# Mutational analysis of a nanobody designed against a bacterial dienelactone hydrolase family protein

The target is a bacterial dienelactone hydrolase family protein: MHSEDIEYFIEGVRYLGHLAVPDGTDARPAVLVCHEGPGLTGHPKARARRLADELGYLAFALDYYGDGVPPPIDEMPALLGALRDDPTTTRQRAFAGLDVLLAHPRADRGRVGVIGYCFGGTMALELGRAGAAVQAIVGFHSGLANPSPGDEVRITGKVLVCIGVDDPIIPPSQRATFEEEMNAAGVDWQMILYSGAGHSFTNKSMDGSRPGFVYHEPSDRRSWQAMVNLFDEVFG

The starting nanobody, numbered sequentially rather than by an antibody scheme, is: QVQLQESGGGLVQPGGSLRLSCAASGDTFSLYTMGWYRQSPGKQRELVATIISESVYAHVYSVKGRFTISRENAKNAWYLQMNSLKPEDTGVYYCHAFGRGGPNSWGQGTQVTVSS

The predicted pose of the binder on its target:
Amino acid sequence: MHSEDIEYFIEGVRYLGHLAVPDGTDARPAVLVCHEGPGLTGHPKARARRLADELGYLAFALDYYGDGVPPPIDEMPALLGALRDDPTTTRQRAFAGLDVLLAHPRADRGRVGVIGYCFGGTMALELGRAGAAVQAIVGFHSGLANPSPGDEVRITGKVLVCIGVDDPIIPPSQRATFEEEMNAAGVDWQMILYSGAGHSFTNKSMDGSRPGFVYHEPSDRRSWQAMVNLFDEVFG
Amino acid sequence: QVQLQESGGGLVQPGGSLRLSCAASGDTFSLYTMGWYRQSPGKQRELVATIISESVYAHVYSVKGRFTISRENAKNAWYLQMNSLKPEDTGVYYCHAFGRGGPNSWGQGTQVTVSS
């Protein structure tokens, strides 16, 4: 496995993503990684490298804030809110990242997945709702709400969402609304609830200083395996 | 299906410039993602730069500020302007075109050698 940064531009604005390339020369399944609120930091990059190293997938971690620079912590809520309230921009940035991944000569465009952490999983769901040709969508501790509930849901791939039971951001009512949306659209979907897990349960830097935001090793490990099982099914 | 032919490669001194051209024929040119890739001896073919749409493009970080990709729809062509060339840029440069649901097309490649 080797990794490198990819500079890309959307309407003249600079973004800096992280590409992880598995060993070998053959075409591989391609997986887009959408980072969490703190930005394209070590955690999402390490997850992209893990996809390449452990599973042999071509992986690209996009940069939805731009310039490869994580936002200041006090600005992050406003930036996330702006993206949440603007599904057009959210989708534009997700599609740009997907298109960069698929331009790689080792990308198998018939075996494509997208994963995301926190808002990154919300972005992965938006990519699917917009009809992107992806075979699997996996959200880790991600908001489920559809910002465009009147629009046709165009998901054609399989959906897995991994949610901590104690997640303060994703209440049971949001889960129920998501089930109704997925069923109405005829989507093949799974939701896994992890007892004892809150928000950001995959991120080792979360120490519980913010209530409900803590790393939970069993749920991190189990949700990764659930993702692997889904990818094995859809990539063959 | 689109057919691609590269030109403009050659031998150049470090710090020099080259302009690669890729002529496309056959299919509607504007519907394809198009890019330049290179293969150094003993290495895999790697992405150098791509134009994905009118508003979206990418390049590998190692060529930042030195290489520019562009296209000219009227001529069914796209270009790679390479400035400040380094010995590590040596390799065979390929143009590539694909649609999101369509076939892949590769050119035959053009040699770029950066050497004193």
């Amino acid at each position: 496995m080797h990794s490198e940064d990819i500079e890309y531009f959307i309407e003249g604005v600079r973004y800096l993503g992280h590409l992880a390339v598995p060993d070998g020369t053959d075409a591989r399944p391609a997986v887009l990684v959408c980072h969490e609120g703190p930005g394209l930091t070590g955690h999402p990059k390490a997850r992209a490298r893990r996809l390449a190293d452990e599973l042999g997938y071509l992986a690209f971690a996009l940069d939805y804030y731009g310039d490869g620079v994580p936002p200041p912590i006090d600005e992050m809520p406003a930036l996330l809110g702006a993206l949440r309230d603007d599904p057009t921009t959210t989708r534009q940035r997700a599609f740009a990242g997907l298109d960069v991944l698929l331009a790689h000569p080792r990308a198998d465009r018939g075996r494509v997945g997208v994963i995301g952490y926190c808002f990154g999983g919300t972005m992965a769901l938006e990519l699917g709702r917009a009809g992107a040709a992806v075979q699997a969508i996996v959200g880790f501790h991600s908001g489920l709400a559809n910002p465009s509930p009147g629009d046709e849901v165009r998901i054609t791939g399989k959906v897995l969402v991994c949610i901590g039971v104690d997640d303060p951001i994703i209440p049971p009512s949001q889960r129920a609304t998501f089930e109704e949306e997925m069923n109405a659209a005829g989507v093949d979907w799974q939701m896994i609830l992890y007892s004892g897990a809150g928000h950001s349960f995959t991120n080792k830097s979360m120490d519980g200083s913010r209530p409900g935001f803590v790393y939970h090793e069993p749920s991190d490990r189990r949700s990764w395996q659930a993702m692997v099982n889904l990818f094995d099914e859809v990539f063959g | 299906q689109v057919q691609l032919q590269e030109s403009g490669g050659g031998l150049v001194q470090p710090g020099g410039s080259l302009r690669l051209s890729c002529a496309a024929s056959g299919d509607t040119f504007s519907l394809y993602t198009m890019g330049w890739y290179r293969q150094s001896p003993g290495k895999q073919r790697e992405l150098v730069a791509t134009i994905i749409s009118e508003s979206v493009y990418a390049h590998v970080y190692s060529v930042k500020g030195r290489f520019t990709i562009s296209r000219e729809n009227a001529k069914n062509a796209w270009y790679l302007q390479m400035n400040s060339l380094k010995p590590e840029d040596t390799g065979v440069y390929y143009c590539h075109a694909f649609g999101r649901g369509g076939p892949n097309s590769w050119g035959q490649g053009t040699q770029v050698t950066v050497s004193s």

All structures and binding changes described here are computational predictions, not experimental observations.

## Y57->G

The CDR2 mutation Y57->G scores below the starting design and is discarded. Binder Y57 lies against target F9, and their backbones are hydrogen-bonded; with glycine, the nanobody cannot be placed reliably. Glycine offers no side chain for packing, and its flexibility probably disfavors pairing with the target strand.

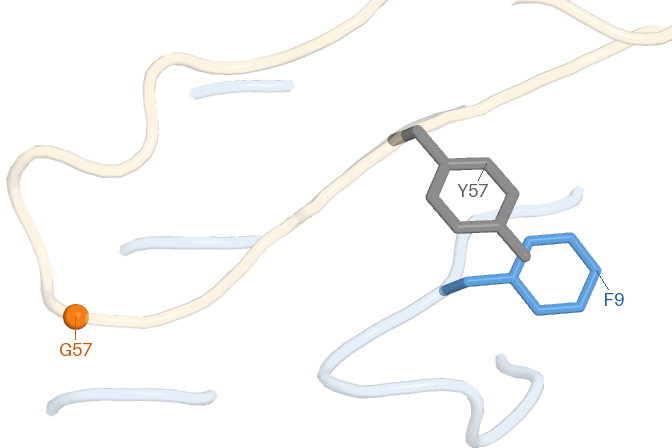
Y57->G is overlaid on the earlier pose near target F9, with the old side chain gray, the new residue orange and the target blue. Only one of the repeated predictions is pictured each time, with dashes for its possible hydrogen bonds; the text counts only contacts that most of the models share.

## N104->Q

In CDR3, N104->Q is predicted to stabilize the complex greatly, and the variant becomes the parent sequence. Asparagine only grazes target R109, whereas glutamine rests on target P105 and hydrogen-bonds to its backbone. The extra methylene plausibly brings the amide within reach of this loop. Elsewhere, binder T33 and I52 replace T50 against target A103, while binder Q44 and V56 lose their packing on target T25 and A96, respectively.

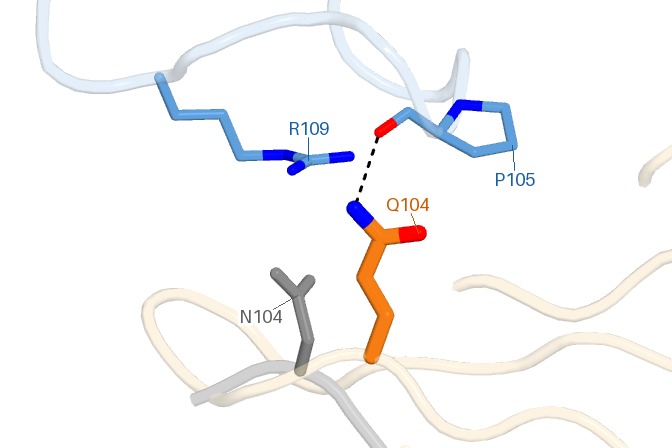
N104->Q is shown with target P105 and R109.

## A58->T

With A58->T in CDR2, the modelled interaction gets much weaker, so alanine stays. Binder A58 sits against target Y8, and the variant has no dependable binding geometry. The space beside the ring may be too tight for a branched, polar side chain.

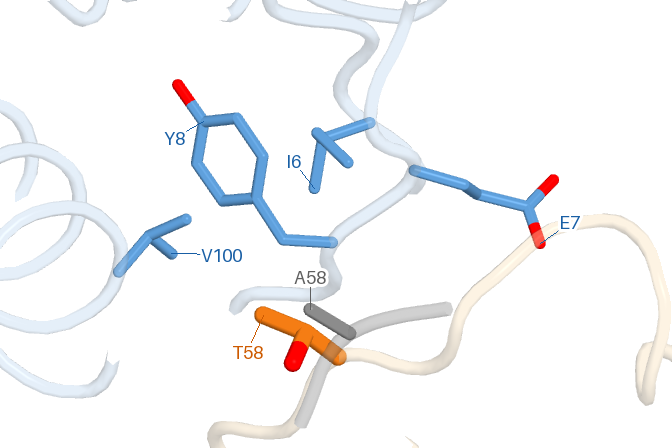
A58->T is shown with target I6, E7, Y8 and V100.

## Y57->P

The CDR2 mutation Y57->P severely underperforms the parent sequence in silico and is dropped. No trustworthy complex emerges. Proline lacks an amide hydrogen and restricts the backbone, either of which could disrupt the pairing that tyrosine makes with target F9.

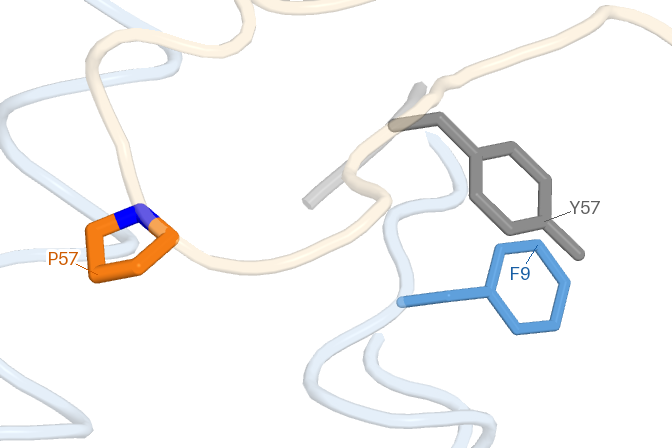
Y57->P is overlaid on the earlier pose beside target F9.

## S55->K

S55->K, also in CDR2, scores far below the parent sequence and is rejected. Lysine keeps serine's backbone hydrogen bonding and packing with target E11, so the local contacts do not explain the result. Farther away, binder Q104 loses its hold on target P105, binder T50 replaces T33 on target A103, and binder R100 gains a salt bridge to target D99. The loss at the loop may contribute.

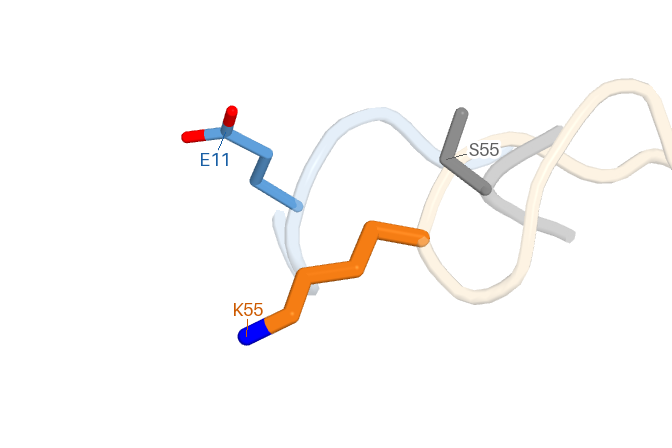
S55->K is shown beside target E11.

## T33->V

The modelled interaction gets stronger with T33->V in CDR1, which joins the parent sequence. Both residues touch target A103, but valine has a methyl in place of the hydroxyl, probably a better match for this nonpolar spot on the helix. The gain comes although binder K64 loses a salt bridge to target E7.

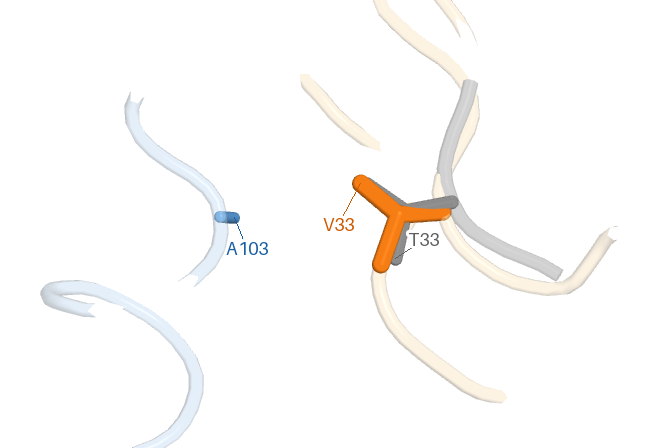
T33->V is shown beside target A103.

## V56->L

In this trial, V56->L in CDR2 outperforms the parent sequence in silico and is carried forward. Valine reaches only target A96, while leucine extends along the helix to D99 and V100, likely burying more nonpolar surface. Binder K64 also recovers its salt bridge to target E7, and binder F98 gains contact with target H104 and P105.

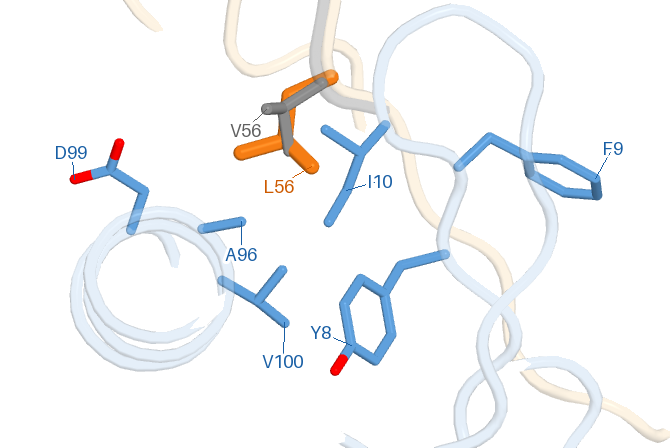
V56->L is shown with target Y8, I10, A96, D99 and V100.

## Y57->K

Y57->K scores about level with the parent sequence and is not adopted. Lysine preserves both the backbone pairing and the packing with target F9, and binder Q44 picks up contact with target H2. Taken with the glycine and proline trials, this suggests that the position needs a strand-compatible residue more than an aromatic ring.

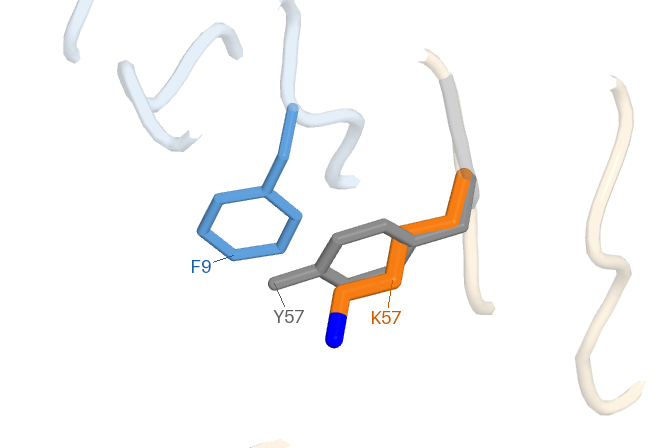
Y57->K is shown beside target F9.

## L56->R

L56->R is predicted to destabilize the complex sharply, and leucine is retained. Where leucine covers target A96, D99 and V100, arginine leaves the binding mode unresolved. Despite the nearby aspartate, this largely nonpolar patch seems ill suited to a long, charged side chain.

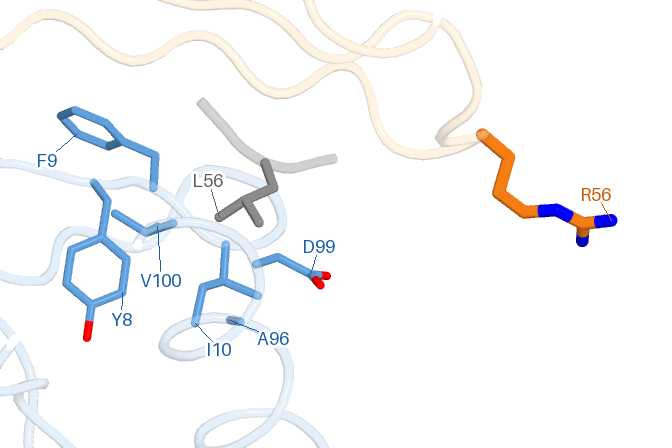
L56->R is overlaid on the earlier pose near target Y8, I10, A96, D99 and V100.

## Y32->F

The CDR1 mutation Y32->F leaves the modelled interaction essentially unchanged and is set aside. Either ring merely brushes target R109, so the hydroxyl appears to matter little at this edge of the interface.

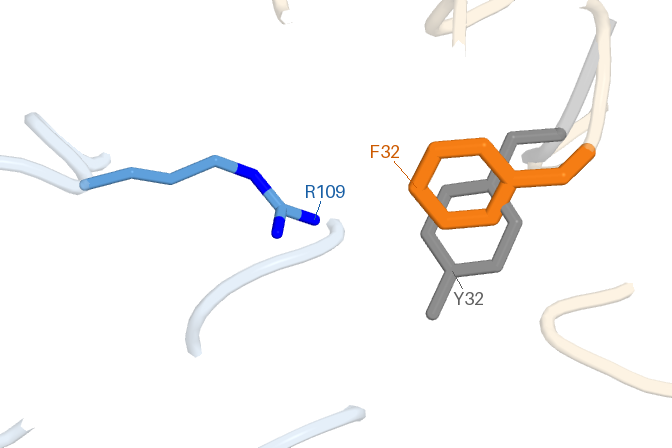
Y32->F is shown near target R109.

## H59->M

H59->M in CDR2 performs on a par with the parent sequence in silico, so histidine remains. Methionine keeps the backbone pairing with target E7 but gives up histidine's additional hydrogen bond to E7 and its packing on target E7 and F9. Those contacts may be dispensable, or offset by new packing of binder Y61 on target E7.

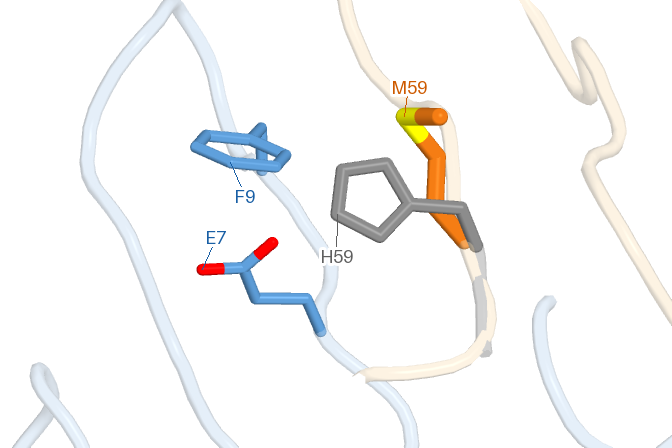
H59->M is shown with target E7 and F9.

## H96->T

Predicted stability hardly moves with H96->T in CDR3, which is not kept. Histidine leans on target P105, whereas threonine makes no consistent contact. Binder L56 also loses target V100, and binder H59 loses side-chain contacts with target E7. A new hydrogen bond from binder Q104 to target R109 may compensate.

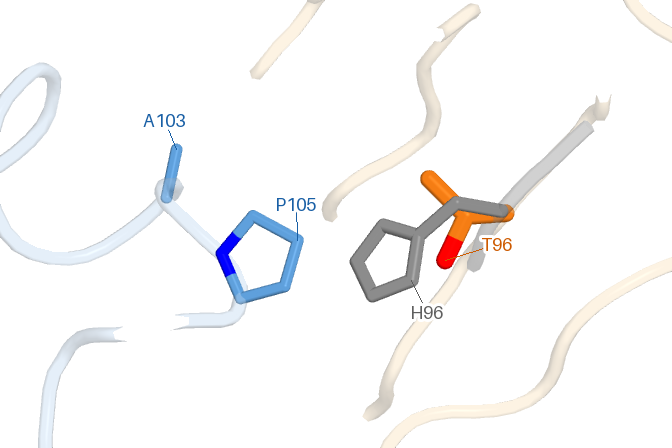
H96->T is shown with target A103 and P105.

## L56->I

L56->I underperforms the parent sequence in silico and is discarded. Isoleucine still meets target A96 and D99 but misses V100, and binder F98 slips off target P105. Because the two residues are isomers, shape is the likely cause: leucine branches farther from the backbone and carries its bulk farther out.

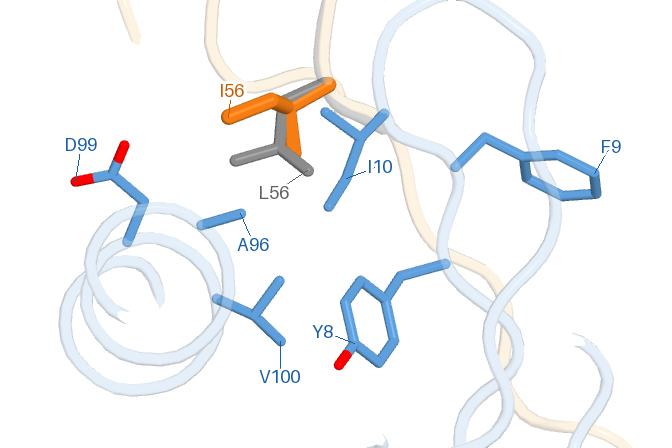
L56->I is shown with target Y8, I10, A96, D99 and V100.

## H59->K

The modelled interaction gets far weaker with H59->K, and the parent sequence stands. Histidine lies across target E7 and F9, but the lysine variant cannot be positioned with confidence. Since methionine is tolerated, the positive charge is a likelier cause than loss of the ring, even with a glutamate nearby.

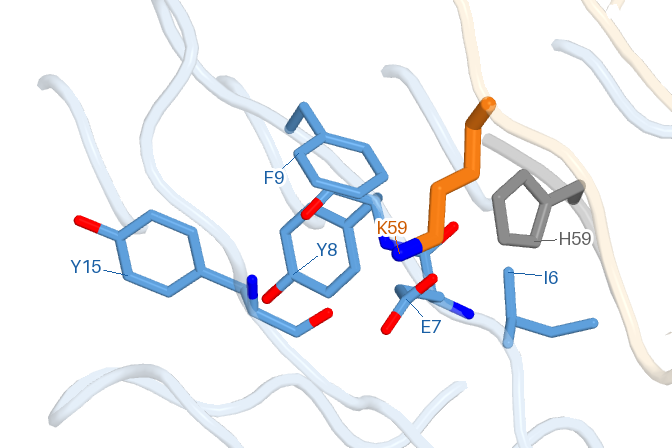
H59->K is overlaid on the earlier pose near target I6, E7, Y8, F9 and Y15.

## I52->V

I52->V in CDR2 scores much the same as the parent sequence and is not taken up. Isoleucine spans target D99, V100 and A103, while the shorter valine touches only D99. Binder K64 also loses its packing and salt bridge with target E7. The contacts do not explain why these losses cost so little.

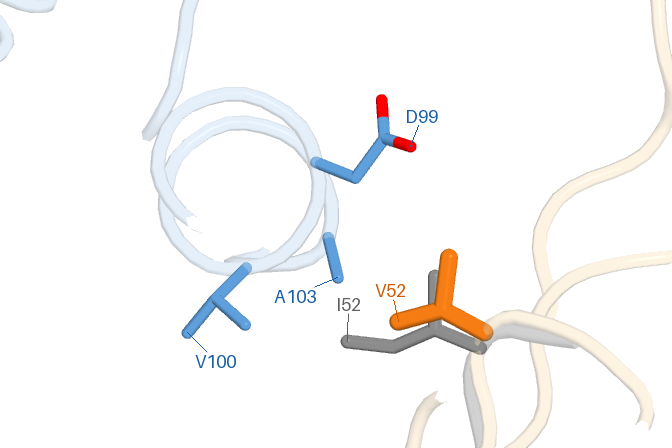
I52->V is shown with target D99, V100 and A103.

## The design with T33->V, V56->L and N104->Q

The best design carries these three mutations and scores far above the starting nanobody, with a confidently predicted interface: QVQLQESGGGLVQPGGSLRLSCAASGDTFSLYVMGWYRQSPGKQRELVATIISESLYAHVYSVKGRFTISRENAKNAWYLQMNSLKPEDTGVYYCHAFGRGGPQSWGQGTQVTVSS

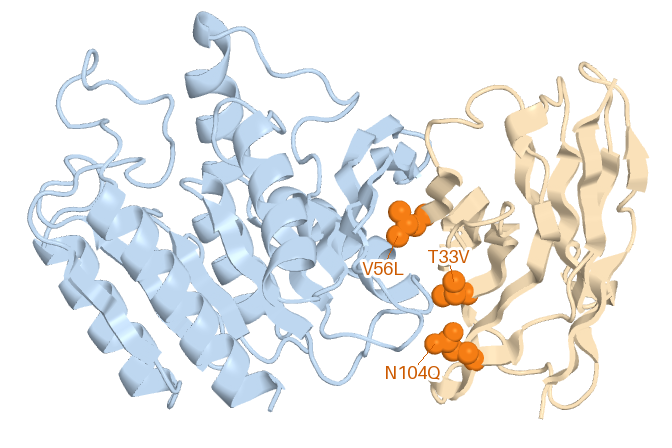
The final complex is shown with the target pale blue, the binder pale orange and the mutated side chains as orange spheres.

## What the predictions favor

The predictions favor a binder that pairs with the target strand while covering the neighboring helix and loop. Binder S55, Y57, H59 and Y61 bond through their backbones to target E11, F9, E7 and D5, respectively. Along this stretch, position 57 accepts tyrosine or lysine, position 59 accepts histidine or methionine, and position 58 prefers small alanine to threonine against target Y8.

On the helix, the predictions reward well-fitted nonpolar side chains: leucine at binder position 56 against target A96, D99 and V100, and valine at 33 against target A103. Position 52 takes isoleucine or valine. At the loop, binder Y37, H96, F98 and W106 surround target P105, and glutamine at binder position 104, long enough to bond to that proline's backbone, gives the largest predicted gain.

The substitutions to avoid, by these predictions, are glycine or proline at binder position 57, threonine at 58, arginine or a β-branched residue at 56, and lysine at 55 or 59. A nearby acidic target residue is not in itself a reason to add positive charge.